# Designing a minibinder for a putative Se/S carrier protein

The target was a putative Se/S carrier protein-like domain-containing protein from Bacillota, possibly just one domain of it. The binder was an 88-residue minibinder.

Target sequence: MADPMPVTDYYVLFFSHTSGMALYEFVRQRGIRVRISPAPRAATSCCGMSLLVEQRELEAVKACIEVSGIEIDKIVLLPRQIDPMRHKFC

Starting binder: SLEERVVALANEIFRRRGVPLVAELVPKGGDYVLYMYVILESGRIGEEPAHFIRVKKKDLRYFYRDLRIVLNELIDNEYFKRIVKAHQ

The two are predicted to dock like this:
Amino acid sequence: MADPMPVTDYYVLFFSHTSGMALYEFVRQRGIRVRISPAPRAATSCCGMSLLVEQRELEAVKACIEVSGIEIDKIVLLPRQIDPMRHKFC
Amino acid sequence: SLEERVVALANEIFRRRGVPLVAELVPKGGDYVLYMYVILESGRIGEEPAHFIRVKKKDLRYFYRDLRIVLNELIDNEYFKRIVKAHQ
């Protein structure tokens, strides 16, 4: 049985820093709250940064991605990253 | 050069923030990768980077412009702090 999951967050992943920063600025100009966070070191060869998005903002952020045309890798749902002993990324 | 300025600025930020990291900027195909290595308690540099940021070579000037924002956000991030600690 899997461990109980803590509070979870959404991460928008990118292939390059430029896309990540562009979306960060685009969504914040619209009053939408996002934060810059390390990307997981999992198998993806992304840019190393991600945008941390709370569930309540997710649909607004998705709309911004579509409107802006900014390229992203994907959006992932992960346990909140408050204890690295619990979530070792490779 | 711009490459040298990126590394210098990253290291200045780490020093001023008291974070035990040192930066290296490495070209990889059409990209640069900014690697961040932990300075171990022994004074040696860790063999494996604690973290990295990848940017297209043509966009290096924008990366430099954004560097203070991005690195200070990462340094304040609790998960990033734990990544750094885990590499010490």

The site on the target included a helix bearing H17, T18, M21, Y24 and E25, a strand from R35 to S37 followed by P38, a loop from S45 to M49, and the C-terminal region. The binder faced it mainly with strand 3 and helices 2 and 3.

All structures and binding effects described here were computed, not measured. Each design was made from, and compared with, the best one so far, called the template.

## Strand 3 and helix 2

Binding with H51→Y, in the binder's strand 3, was predicted to improve. The histidine had rested against target P38 and G48 and hydrogen-bonded to the G48 backbone. Tyrosine kept these contacts, reached target H87 and added a hydrogen bond to the backbone of A39. Its longer reach probably suited these loops, and this design became the template.

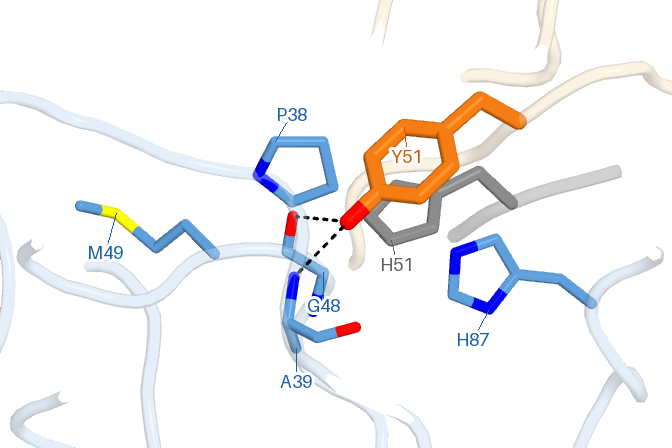
H51→Y, with the old side chain in gray, the new one in orange, and target P38, A39, G48, M49 and H87 in blue. Each close-up shows one of several predicted models, with close polar atoms joined by dashes; only those that persist from model to model count as bonds in the text.

When D66→F was introduced into helix 2 of the template, modelled binding improved. Aspartate had touched target M21 while holding its negative charge near E25, whereas phenylalanine lay against both. Relief of repulsion and better nonpolar packing were likely reasons. F66 was carried forward.

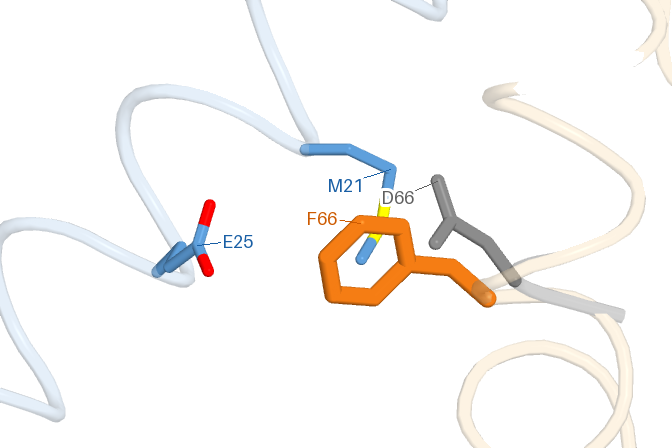
D66→F beside target M21 and E25.

Following F52→I in strand 3 together with F66→Y, the target was expected to be bound worse than by the template. Binder F52 had covered target C46 and C90, but isoleucine found no lasting contact. Y66 kept the packing at M21 and E25 and added a hydrogen bond to E25. Losing the ring at 52 was a plausible cause, though neither substitution was tested alone. Both were dropped.

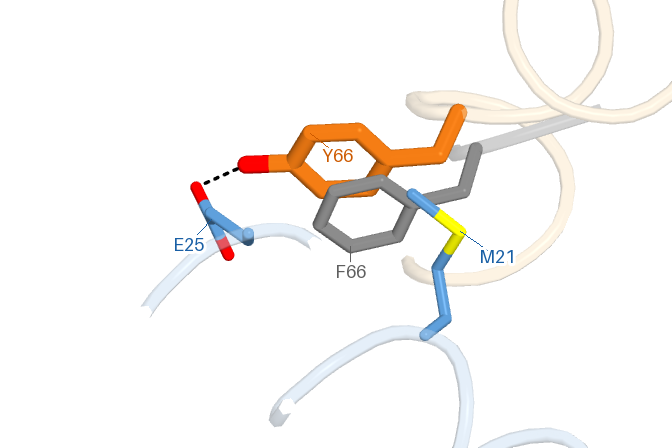
F66→Y beside target M21 and E25.

## Around target P38 and H17

With I83→V in helix 3, the binder was predicted to hold the target less firmly. Isoleucine had reached target P38 and F89, while valine, one carbon smaller, kept neither contact steadily. The extra reach apparently mattered, and I83 stayed.

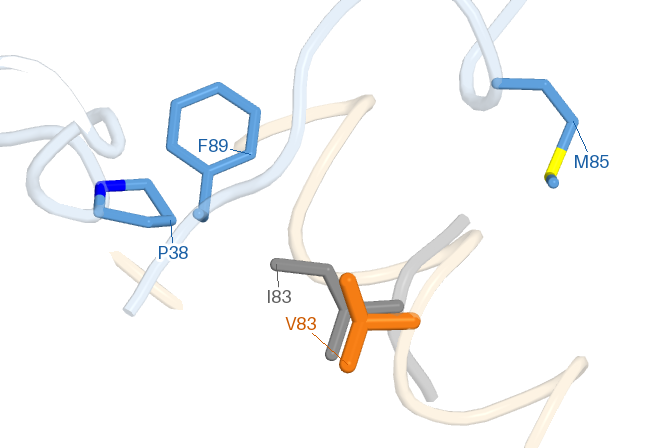
I83→V with target P38, M85 and F89.

Computed binding with L74→V, in helix 2, worsened greatly. Leucine had lain along target I36, S37 and P38, but valine only grazed I36 and P38. Hydrogen bonds from binder Y51 and R54 also disappeared. Valine seemed too short to fill this space, so L74 remained.

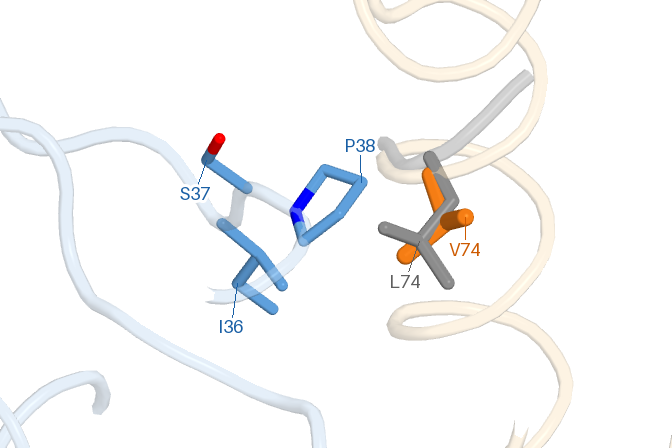
L74→V with target I36, S37 and P38.

When I53→E in strand 3 and E73→R in helix 2 were introduced together, predicted binding declined sharply. Binder I53 had leaned on target H17; glutamate instead hydrogen-bonded to H17 and the M49 backbone. Binder R73 kept a hydrogen bond to target Y24, lost one to the I36 backbone and brought positive charge near R28. The backbone pairing of binder R54 with target C47 also broke. Burying a charge at 53 or repulsion at 73 could have been responsible, and neither substitution was kept.

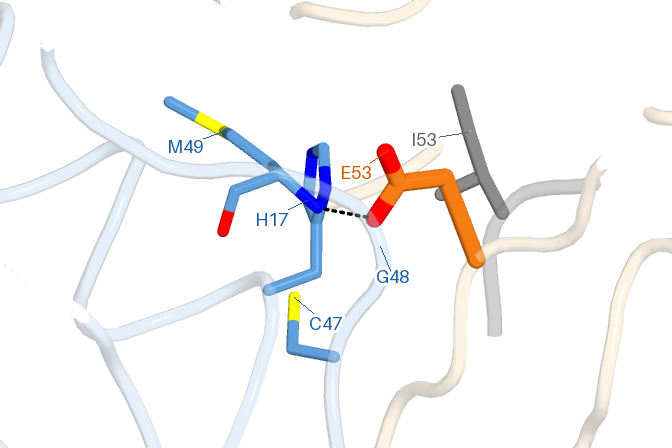
I53→E with target H17, C47, G48 and M49.

Following F80→K in helix 3, the target was expected to be bound far worse. Phenylalanine had sat against target P38. Lysine gave up that contact and lay near the like-charged target R35, and the binder shifted on the site. Aromatic rings pack well on proline, so lost packing and repulsion probably both contributed. F80 was retained.

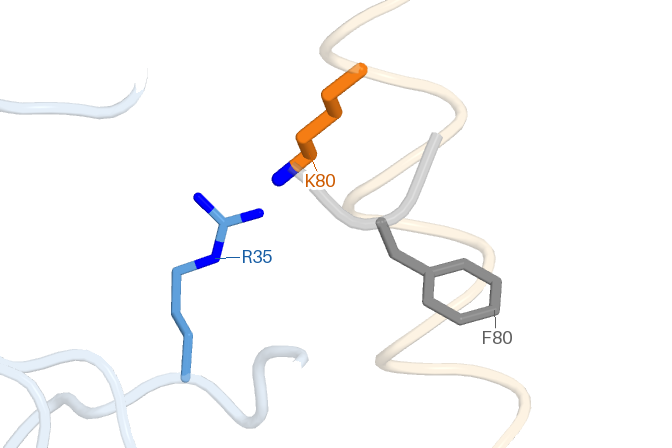
F80→K near target R35, with the old binder laid onto the new pose.

## The target's C-terminal region and helix

With Y79→V and R82→T, both in helix 3, the modelled binder held the target more firmly. In the template, Y79 had touched target F89, whereas valine nestled among P38, Q81, P84 and F89. Position 82 exchanged target M85 for P84, and binder E73 gained a salt bridge with target R35. Smaller side chains may have let the helix settle more closely, although this design could not apportion the credit. Both entered the template.

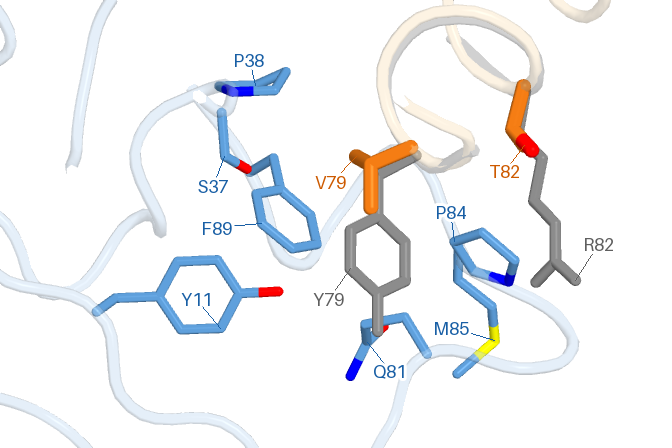
Y79→V and R82→T with target residues including P38, Q81, P84, M85 and F89.

Binding with F63→L, in helix 2, was predicted to worsen. Phenylalanine had packed against target H17, but leucine met M21 instead, and binder F52 lost its contacts with target C46 and C90. An aromatic ring appeared to be the better partner for the histidine, so F63 stayed.

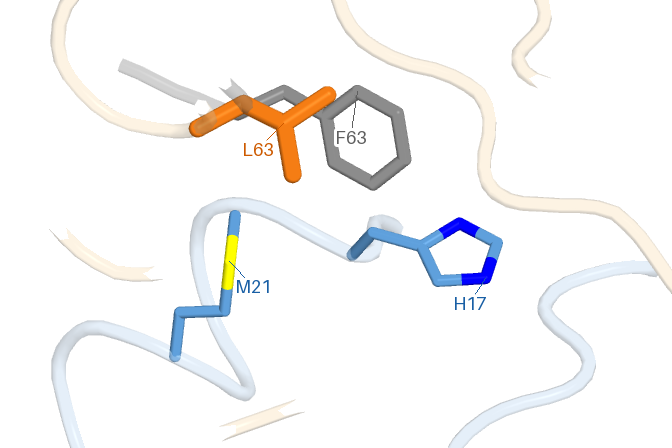
F63→L with target H17 and M21.

When E78→K was introduced into helix 3, computed binding declined steeply. Glutamate had only brushed target P84, yet with lysine the binder could not be placed reliably on the target. That faint contact did not explain the result. The substitution was discarded.

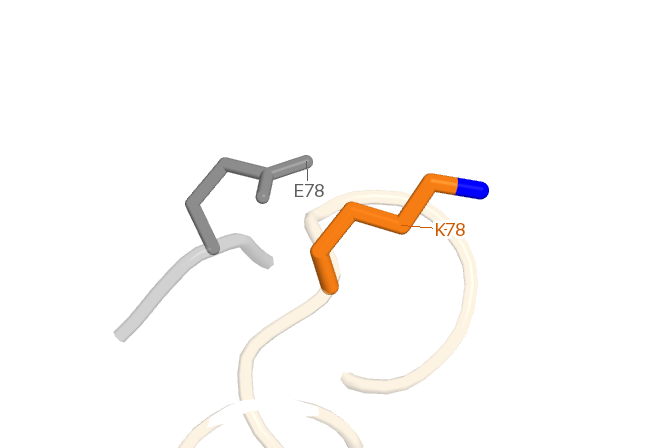
E78→K, with no target residue close enough to be drawn.

## The target's strand and the surfaces flanking it

Following L74→F, the target was expected to be bound about as well as by the template. Phenylalanine preserved leucine's contacts with target S37 and P38 and added I36, while binder E73 lost its hydrogen bond to target Y24. Taken with the valine result, this suggested that position 74 needed leucine's reach but gained nothing from more bulk. L74 was kept.

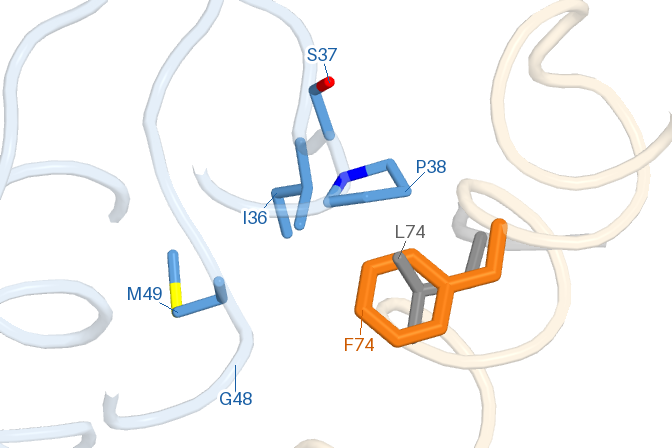
L74→F with target I36, S37, P38, G48 and M49.

With D59→T, in the loop before helix 2, the binder was predicted to hold the target about as firmly. Threonine lost aspartate's packing against target T18 but still hydrogen-bonded to it, so the charge seemed dispensable. The template kept D59.

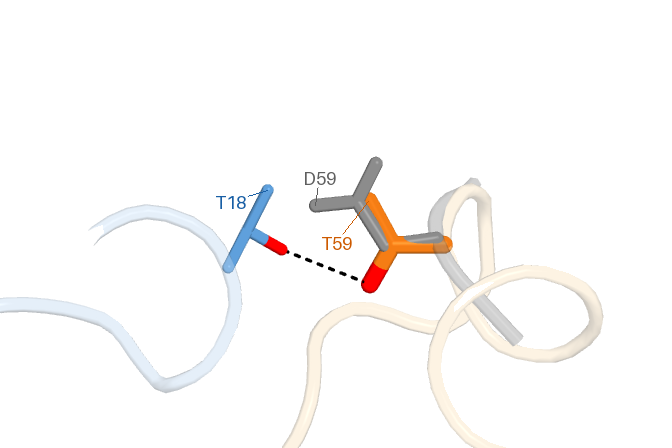
D59→T beside target T18.

Modelled binding with V79→Y, which restored the original residue while leaving T82 in place, worsened. Tyrosine still touched target P38 and F89, reached H87 and hydrogen-bonded to the Q81 backbone. However, valine's packing against Q81 and P84 was gone, and binder R54 lost contacts with target C46 and C47. This reversal isolated a benefit of valine, probably its compact fit, and V79 stayed.

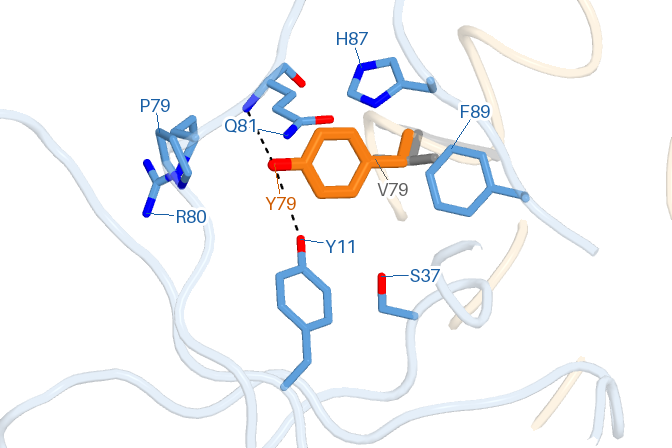
V79→Y with target residues including Q81, H87 and F89.

When I69→V was introduced into helix 2, predicted binding held steady. Both side chains touched target Y24, so isoleucine's extra carbon apparently added little. The template was unchanged.

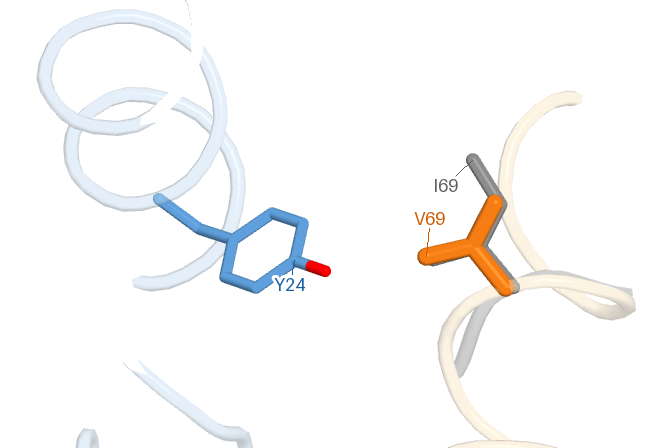
I69→V beside target Y24.

Following I53→V in strand 3, the target was expected to be bound about as well as before. Valine maintained isoleucine's contact with target H17, suggesting that a smaller nonpolar residue sufficed. I53 remained.

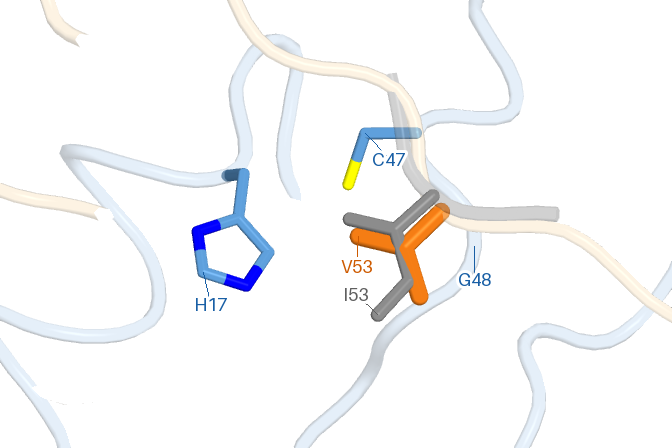
I53→V with target H17, C47 and G48.

With V79→I, the modelled binder held the target about as firmly. Isoleucine kept target P38 and F89 and traded Q81 and P84 for Y11. Either branched aliphatic residue seemed to fit this spot, and V79 was retained.

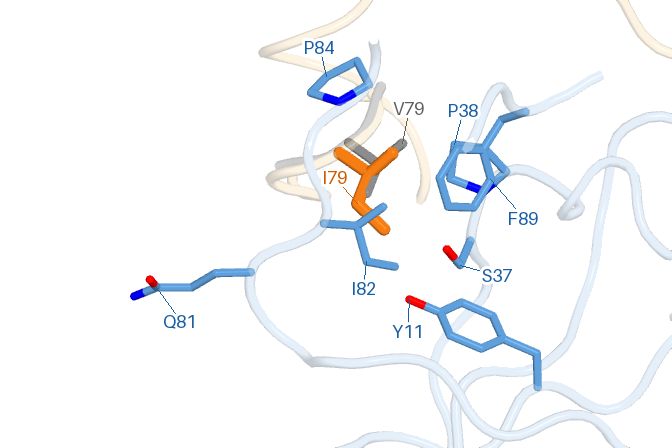
V79→I with target residues including Y11, P38, Q81, P84 and F89.

## The whole interface

The best design carried H51→Y, D66→F, Y79→V and R82→T. It was predicted to bind far better than the starting binder, and its interface was modelled with confidence.

Final binder: SLEERVVALANEIFRRRGVPLVAELVPKGGDYVLYMYVILESGRIGEEPAYFIRVKKKDLRYFYRFLRIVLNELIDNEVFKTIVKAHQ

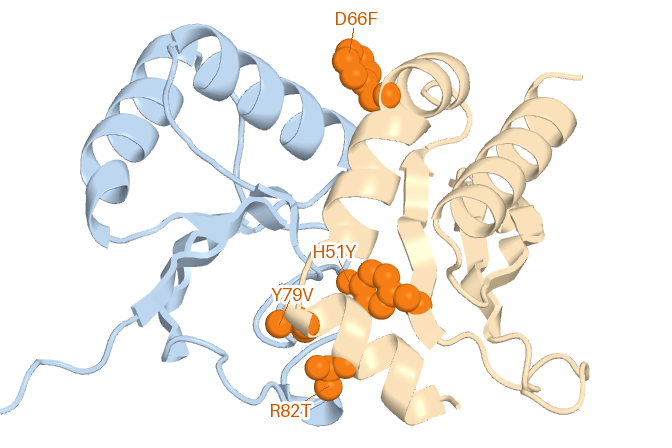
The final complex, with the target in pale blue, the binder in pale orange and side chains that differ from the start as orange spheres.

The predictions favored a largely nonpolar cluster around target P38. On the binder, this meant tyrosine at 51, which also bonded to the target backbone, leucine or phenylalanine at 74, valine or isoleucine at 79, phenylalanine at 80 and isoleucine at 83. Against the target helix, they favored phenylalanine at binder positions 63 and 66, while 53 and 69 tolerated valine and 59 tolerated threonine. The best design also kept binder F52 and R54 against the target's cysteine-bearing loop and E73 beside target Y24 and R35, although none of these three was changed alone.

The predictions argued against shortening binder residues 74 or 83, removing the rings at 63 or 80, and placing tyrosine at 79. They also disfavored acidic residues near target E25, basic ones near target R35 and, for reasons the contacts left open, lysine at binder position 78.